The target was the antirestriction protein from Enterobacterales.

Target sequence: MNTATPDFQPARILDGYVRLRFLPALFGDDFFRAEYNVYLYADRYLEGYDGAVWDFAQLPDSGGFMKPATDESWRFVNPNNGSDMTVSSEAAGIIITALVLNHRSWMYDRHDEEELCRHYCLRHRQLMAYTETHPEAAAIFRALD

Starting minibinder sequence: SVEELIEFLVEKQKKDFGITSEEDYKFVKNIAKPIVKALREDYGMTTKEEVEKPYKKWARNVLGIN

This is the structural model for those sequences.
Amino acid sequence: MNTATPDFQPARILDGYVRLRFLPALFGDDFFRAEYNVYLYADRYLEGYDGAVWDFAQLPDSGGFMKPATDESWRFVNPNNGSDMTVSSEAAGIIITALVLNHRSWMYDRHDEEELCRHYCLRHRQLMAYTETHPEAAAIFRALD
Amino acid sequence: SVEELIEFLVEKQKKDFGITSEEDYKFVKNIAKPIVKALREDYGMTTKEEVEKPYKKWARNVLGIN
């Protein structure tokens, strides 16, 4: 029986000039389009979203996610899987980023872009591993189900 | 030309955001390429006037300025 769970170690919020390097590293050469997907998904799934300043959260394994740069909670609503829950801005960001990473990995798989697909799959796995120890893990995984 | 647009945007980034090293210059040039490509392919933007505004908005958002 496993009696130990890894302690949660929060992502590092990037500031300053290093922020320019985040999106190309998280995504790929499509980062301009992928970033736009994040904003579209936030508009679609976060009740009351009307734009926000976004943080870039760096994981130790070079993965990452984007999140609204607030301490607010959000109502995440997705009728397709029955989600209707209140989550923190960090959890909302993880959910939105994971949806975009998954969507784009599938898109590149369909178009035989093997290298980009592999990259997005890696970033998605890294984010899911981060989520496994997150205080809101149950809500995040339910939203992604 | 696409290369003229890239150099234009790189110079704007250099001026507006203070690029001082060759490595940063090379990096900004590398990220300007996909942005110019996307603006042209998705929005039909082909002139300096057309690409400057969305590029600057993107750069300011990413740097956390404004």
């Amino acid at each position: 029986m496993n009696t130990a769970t890894p302690d949660f170690q929060p992502a590092r919020i990037l500031d300053g000039y290093v922020r320019l390097r985040f999106l190309p590293a998280l995504f790929g050469d499509d980062f301009f389009r992928a970033e736009y997907n994040v904003y579209l998904y936030a508009d679609r799934y976060l009740e009351g979203y009307d734009g926000a300043v976004w943080d870039f959260a760096q994981l130790p394994d070079s993965g990452g996610f984007m999140k609204p740069a607030t301490d607010e909670s959000w109502r995440f609503v997705n009728p397709n899987n029955g989600s209707d829950m209140t989550v923190s801005s960090e959890a909302a960001g993880i959910i939105i980023t994971a949806l975009v990473l998954n969507h784009r990995s599938w898109m590149y798989d369909r178009h035989d872009e093997e290298e980009l697909c592999r990259h997005y799959c890696l970033r998605h796995r890294q984010l899911m591993a981060y989520t496994e120890t997150h205080p809101e893990a149950a809500a995040i995984f339910r939203a992604l189900d | 030309s696409v290369e003229e647009l890239i150099e234009f945007l790189v110079e704007k980034q250099k001026k507006d955001f203070g690029i001082t090293s060759e490595e940063d210059y090379k990096f900004v040039k590398n990220i300007a390429k996909p942005i110019v490509k996307a603006l042209r392919e998705d929005y039909g933007m082909t002139t300096k006037e057309e690409v400057e505004k969305p590029y600057k908005k993107w750069a300011r958002n990413v740097l956390g300025i404004n």

All structures and effects on binding described here were computed, and none was measured.

The first mutant, N61R in binder helix 3, was expected to be a stronger binder than the starting design. The asparagine had only grazed target R19. Arginine formed a salt bridge with target E35, and both hydrogen-bonded to and packed against target Y39, so its length and positive charge probably suited this site. Elsewhere, binder Q13 and the G18 backbone gained hydrogen bonds to target Y17. This mutant became the current lead.

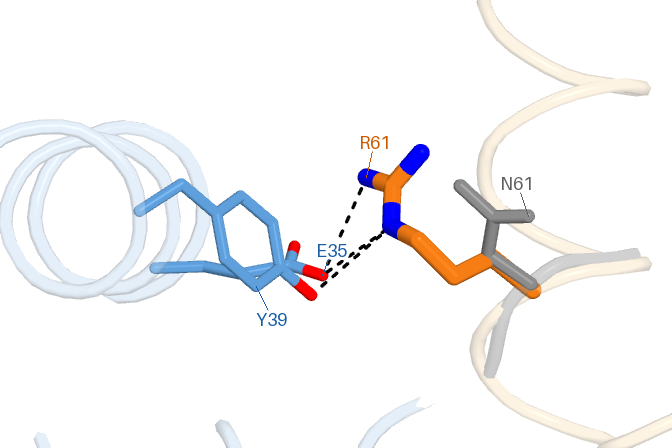
N61R beside target E35 and Y39, with the old side chain in gray, the new one in orange and target residues in blue. The close-ups each come from a single predicted structure, whose polar contacts are dashed; only those that persist from model to model count as bonds in the text.

Combining G18F, A38Y and V62T gave a much lower predicted affinity than the current lead. In helix 2, binder Y38 extended alanine's contact with target F32 to D30 and R33, while binder T62 kept valine's contacts. However, loop residue 18 and binder Q13 both lost their hydrogen bonds to target Y17. A bulky ring in place of glycine may have disturbed the loop, although no mutation was tested alone.

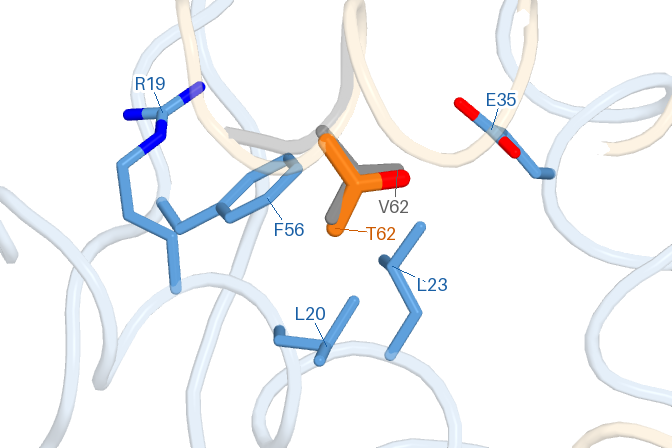
V62T with target R19, L20, L23, E35 and F56.

Together, E23D, E41K and L63M were expected to reduce affinity sharply, and the complex could not be modelled reliably. In the current lead, binder E41 formed a salt bridge with target R33, binder L63 lay against target Y17 and L20, and binder E23 made little contact. Repulsion between the new lysine and R33 was a plausible contributor.

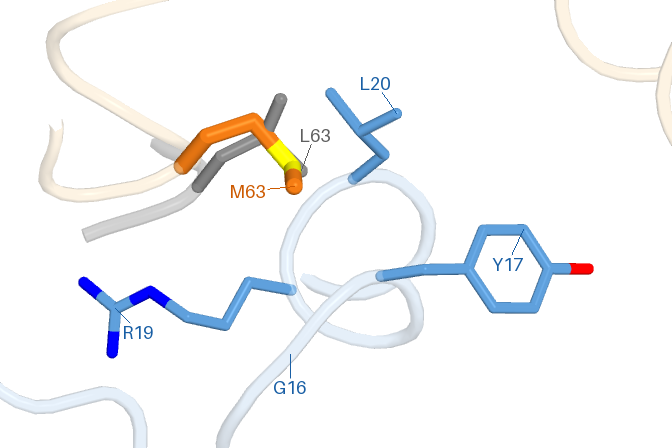
L63M with target G16, Y17, R19 and L20.

The F17W, G18W, R61Y mutant was expected to be a far weaker binder. Binder W17 only brushed target Y17, as phenylalanine had, and binder residues 13 and 18 again lost their hydrogen bonds to it. Binder Y61 hydrogen-bonded to the backbone of target W54 but gave up arginine's interactions with target E35 and Y39, probably a poor exchange.

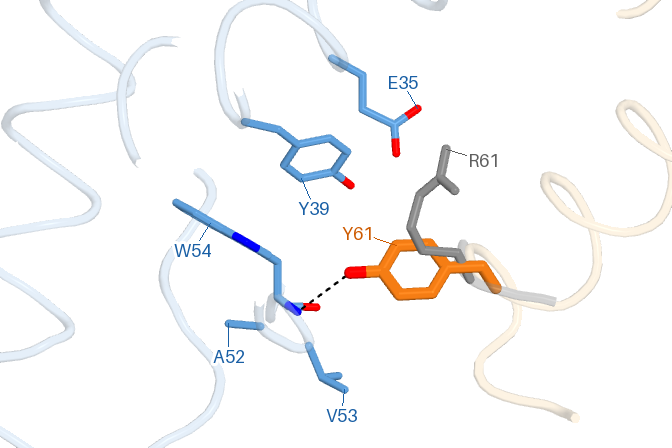
R61Y with target E35, Y39, V53 and W54.

Predicted affinity fell steeply with G18N, L39A and D42L, which left no dependable model of the complex. In helix 2 of the current lead, L39 packed against target F32 and D42 paired with target R33. Alanine offered less hydrophobic surface and leucine no charge, so both contacts may have suffered. The mutant also replaced the glycine whose backbone had bonded to target Y17.

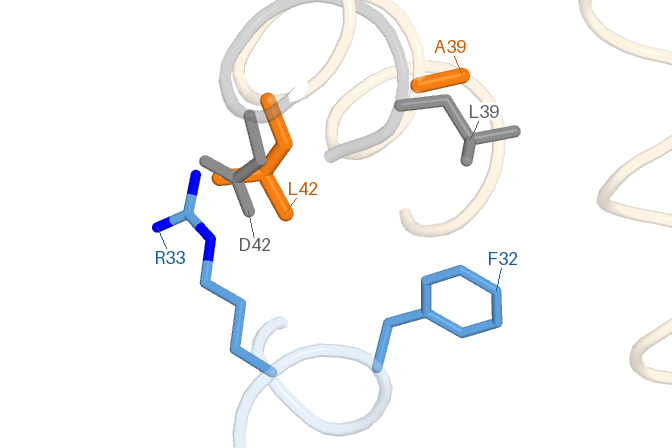
D42L and L39A with target F32 and R33.

A mutant carrying F27M, E41M, R61Y and L63V was expected to bind much more weakly, and its placement on the target was uncertain. It removed the helix 2 ring that had covered target L20, R21 and P24, along with the charges that had paired with target R33 and E35. It also shortened the side chain beside target Y17 and L20. These possible costs could not be separated.

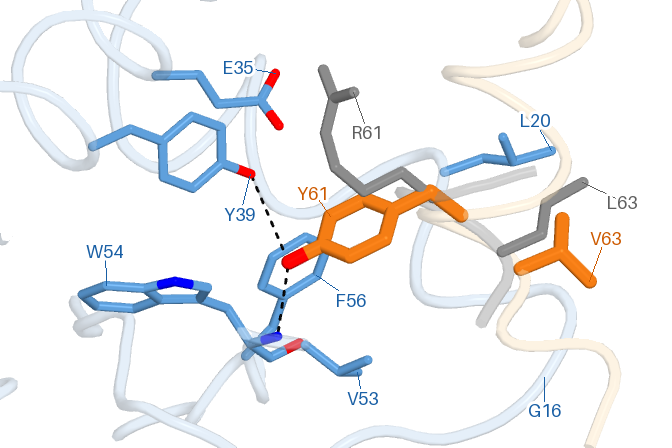
R61Y and L63V with target residues including L20, E35, Y39 and W54.

N30W, P34N and W58Y were jointly expected to enhance affinity. Binder N30 had made no lasting contact, whereas tryptophan spread across target P24, D29 and F31. Binder N34 retained proline's contacts with target D29 and F31. Binder Y58 stayed on target F31 and F32, exchanged target L20 for L23, and lost tryptophan's hydrogen bond to target E35. The added aromatic surface at position 30 was a plausible, though unproven, source of the gain, which came despite binder K37 now lying near the like-charged target R33. All three mutations entered the current lead.

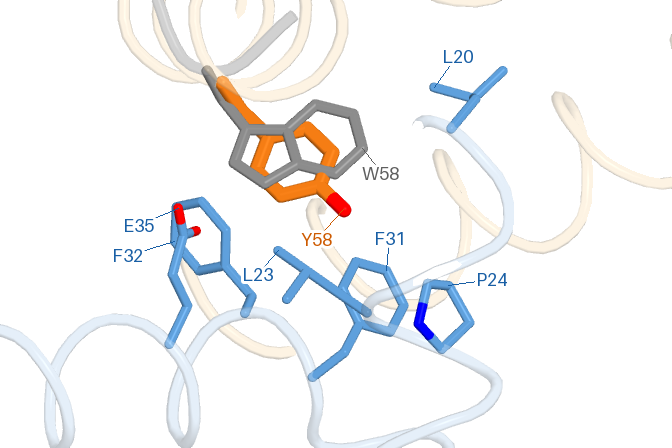
W58Y with target L20, L23, F31, F32 and E35.

With E23P, N34S, I35L and L63I, predicted affinity was much lower. The binder shifted, and its S34 met target P24 instead of D29 and F31. Binder L35 still lay on target F31 and F32, and I63 added target L20 to its contact with Y17. However, binder D24 lost its salt bridge to target R21, and binder F27 left target L20. Proline, which lacks a backbone amide hydrogen, may have distorted helix 2 next to D24.

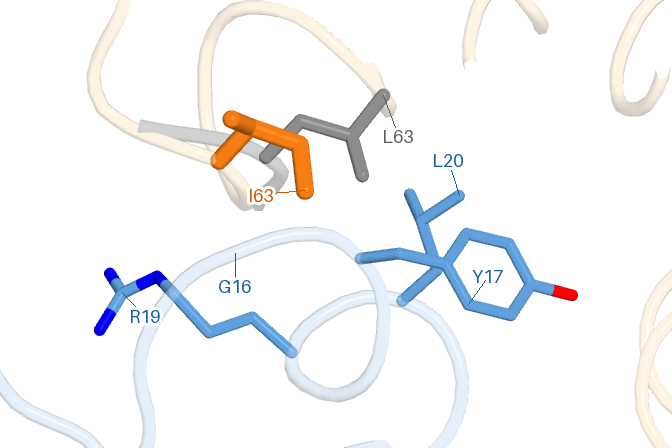
L63I with target G16, Y17, R19 and L20.

F27M, I35K, K37E and D42E also produced a far weaker predicted binder, with no reliable bound arrangement. K37E removed a positive charge near target R33, and D42E kept a negative one there, both reasonable in principle. But binder I35 had rested on target F31 and F32, where a lysine charge would be costly to bury, and binder position 27 lost its ring over target L20, R21 and P24. Those changes may have outweighed any benefit.

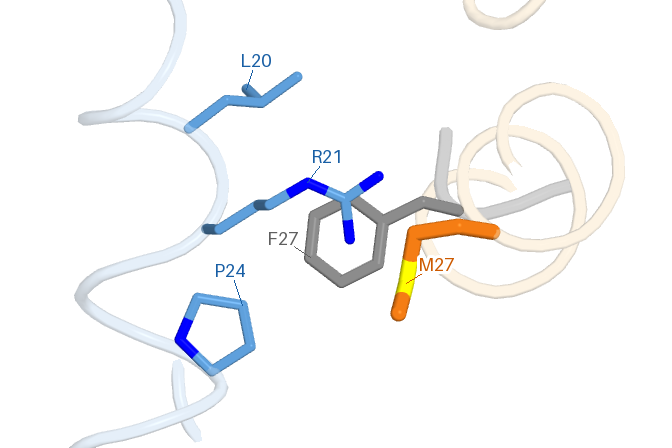
F27M, laid onto the current lead's pose, with target L20, R21 and P24.

The mutant combining Q13L, K26Q, K56E and L63K had a higher predicted affinity. Binder L13 gave up glutamine's hydrogen bond to target Y17, and binder K63 lost leucine's packing there. Positions 26 and 56 made no stable target contact before or after. Target Y17 instead packed against binder I19 and hydrogen-bonded to binder D24, while binder F17 settled on target L20. The G18 backbone bond and some helix 3 packing disappeared, so the contacts did not clearly explain the gain. All four mutations were carried into the current lead.

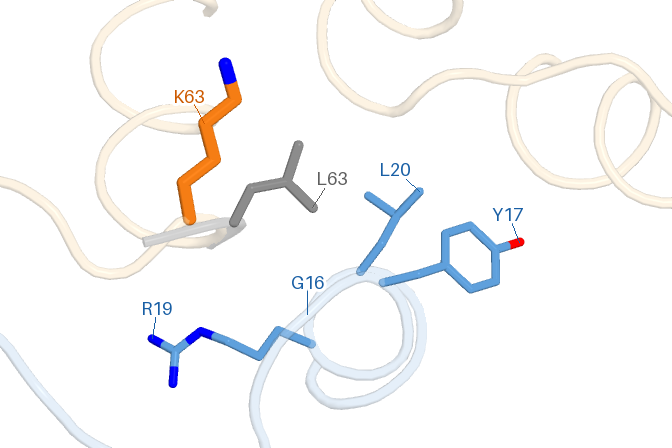
L63K with target G16, Y17, R19 and L20.

I65L alone left predicted affinity essentially unchanged. In the binder's terminal loop, isoleucine had only skimmed target V53, and leucine made no persistent contact. The position appeared peripheral, and the mutation was not kept.

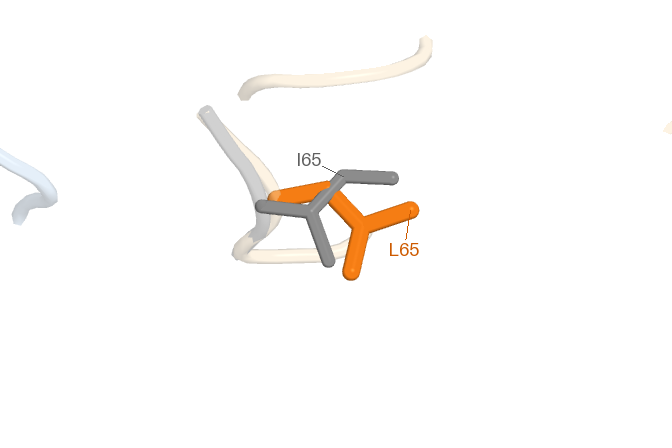
I65L, with no target residue close enough to be shown.

Introducing I35Q, K37L, R61N and G64M was expected to reduce affinity greatly. The binder moved, with its Q35 retaining target F32 but losing F31, and its N61 touching target V53 instead of R19, E35 and Y39. Neither binder L37 nor M64 held a contact, and binder Y58 also left target F31. Reversing N61R and putting a polar group against the target's phenylalanines probably both contributed.

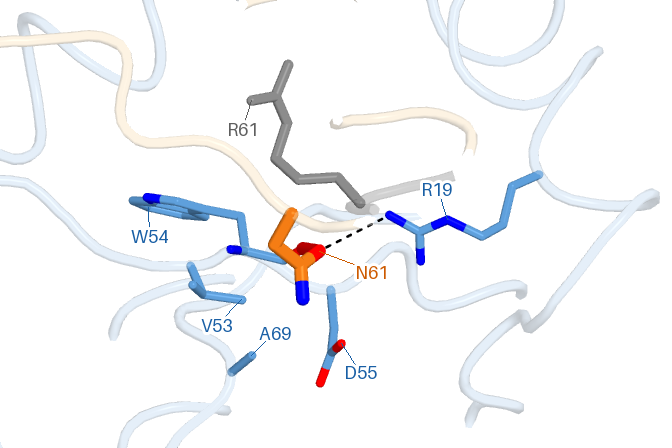
R61N, with the old binder laid onto the new pose, near target R19, V53 and W54.

The E7D, G18N, I31V mutant was expected to bind about as well as the current lead. Binder positions 7 and 18 had no stable target contact in either design. In helix 2, the smaller V31 kept target F31 but no longer reached L20. Asparagine at position 18 thus seemed tolerable in this background, where glycine's hydrogen bond was already gone. None of these mutations was retained.

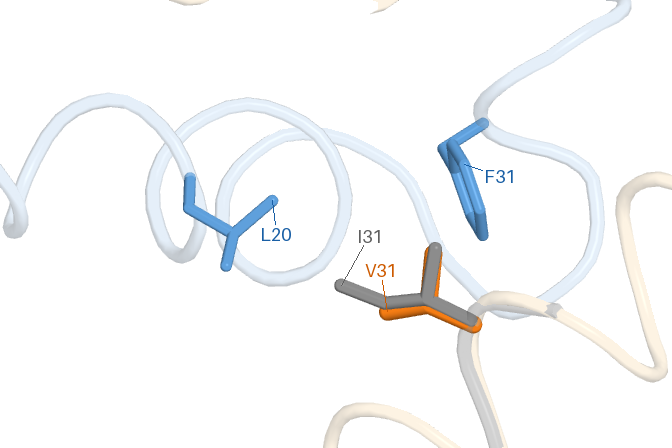
I31V with target L20 and F31.

Predicted affinity was similarly unaffected by I31L. Leucine packed against target L20 and F31 just as isoleucine had, suggesting that the exact branching of this hydrophobic side chain mattered little. The current lead kept isoleucine.

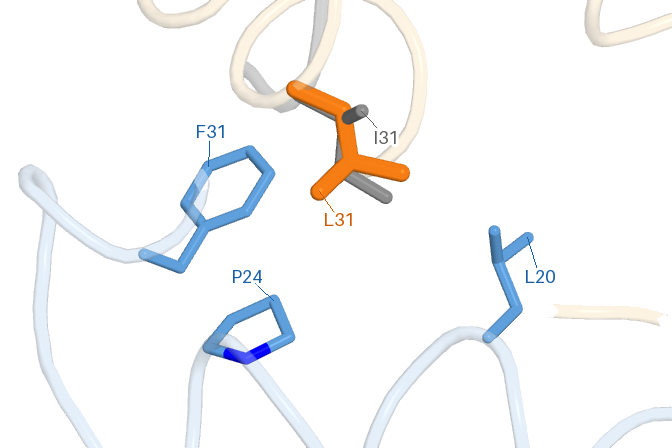
I31L with target L20, P24 and F31.

W30M, P54I and Y58I yielded a much weaker predicted binder. Binder M30 scarcely reached target P24, where tryptophan had covered P24, G28, D29 and F31. Binder I58 kept target F32 but lost F31, and I54 lost proline's faint contact with F32. Binder R61 also lost its salt bridge to target E35. Aliphatic side chains apparently covered this surface less well than rings, though the individual effects were unresolved.

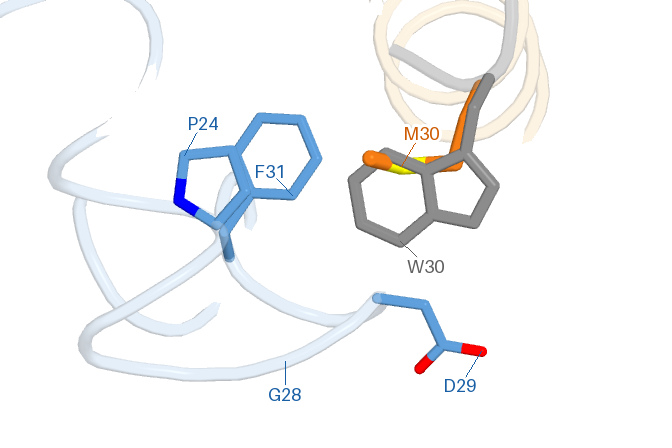
W30M with target P24, G28, D29 and F31.

For I19M, D24Y and E41Q, predicted affinity was far lower, and no trustworthy complex emerged. In the current lead, binder I19 packed against target Y17, binder D24 bonded to target Y17 and R21, and binder E41 paired with target R33. Neither tyrosine nor glutamine could form a salt bridge, which may explain the loss.

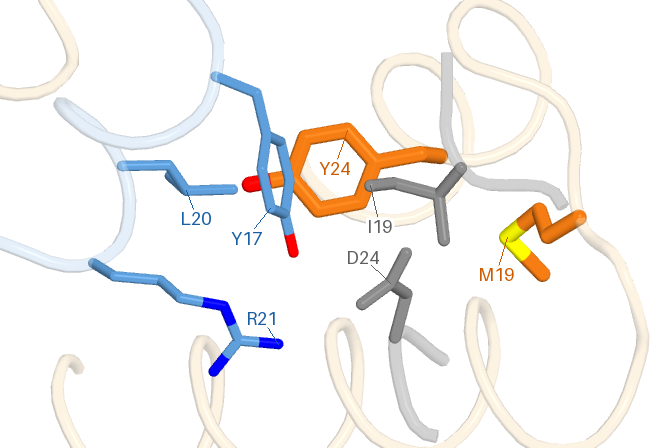
D24Y and I19M, laid onto the current lead's pose, with target Y17, L20 and R21.

E7D, V10T and I65L were expected to have little effect on affinity. The two helix 1 positions made no lasting target contact, and binder residue 65 remained marginal to target V53. Binder W30 lost its contact with target G28 at no evident cost. The current lead was retained.

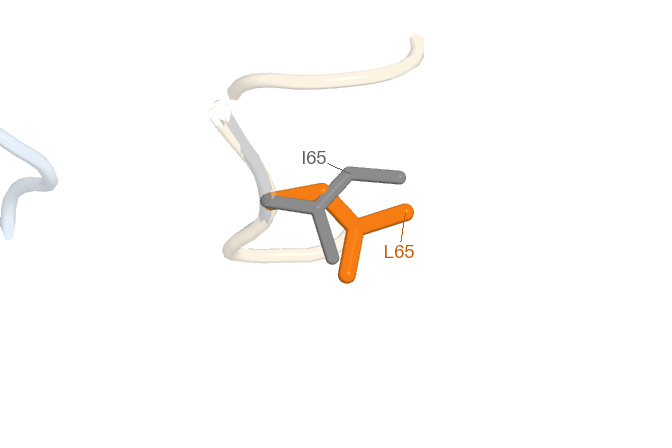
I65L in the triple mutant, with no target residue near enough to be drawn.

The best design therefore combined Q13L, K26Q, N30W, P34N, K56E, W58Y, N61R and L63K. It had a confidently modelled interface and was expected to be a far stronger binder than the starting design.

Final sequence: SVEELIEFLVEKLKKDFGITSEEDYQFVKWIAKNIVKALREDYGMTTKEEVEKPYEKYARRVKGIN

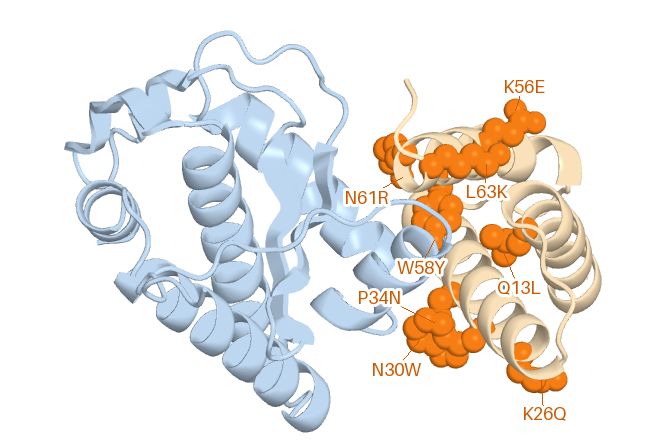
The final complex, with the target in pale blue, the binder in pale orange and the mutated side chains as orange spheres.

Overall, the predictions favored broad hydrophobic coverage of target L20, P24, F31 and F32. The binder supplied this through aromatic residues at 17, 27, 30 and 58 and aliphatic ones at 31, 35, 38, 39 and 62, with I19 against target Y17. Binder position 31 accepted isoleucine, leucine or valine. Around this patch, the predictions favored complementary charges: binder D24 for target R21, binder E41 and D42 for target R33, and binder R61 for target E35 and the neighboring Y39. Only N61R was shown to improve predicted affinity on its own.

The changes to avoid, all inferred from combined mutations, were removing those charges, replacing the rings at binder positions 27, 30 or 58 with aliphatic groups, and placing a polar residue at 35. Bulky aromatics at 18 and proline at 23 also appeared only in mutants with much lower predicted affinity. Conservative changes at the peripheral binder positions 7, 10 and 65 made little predicted difference.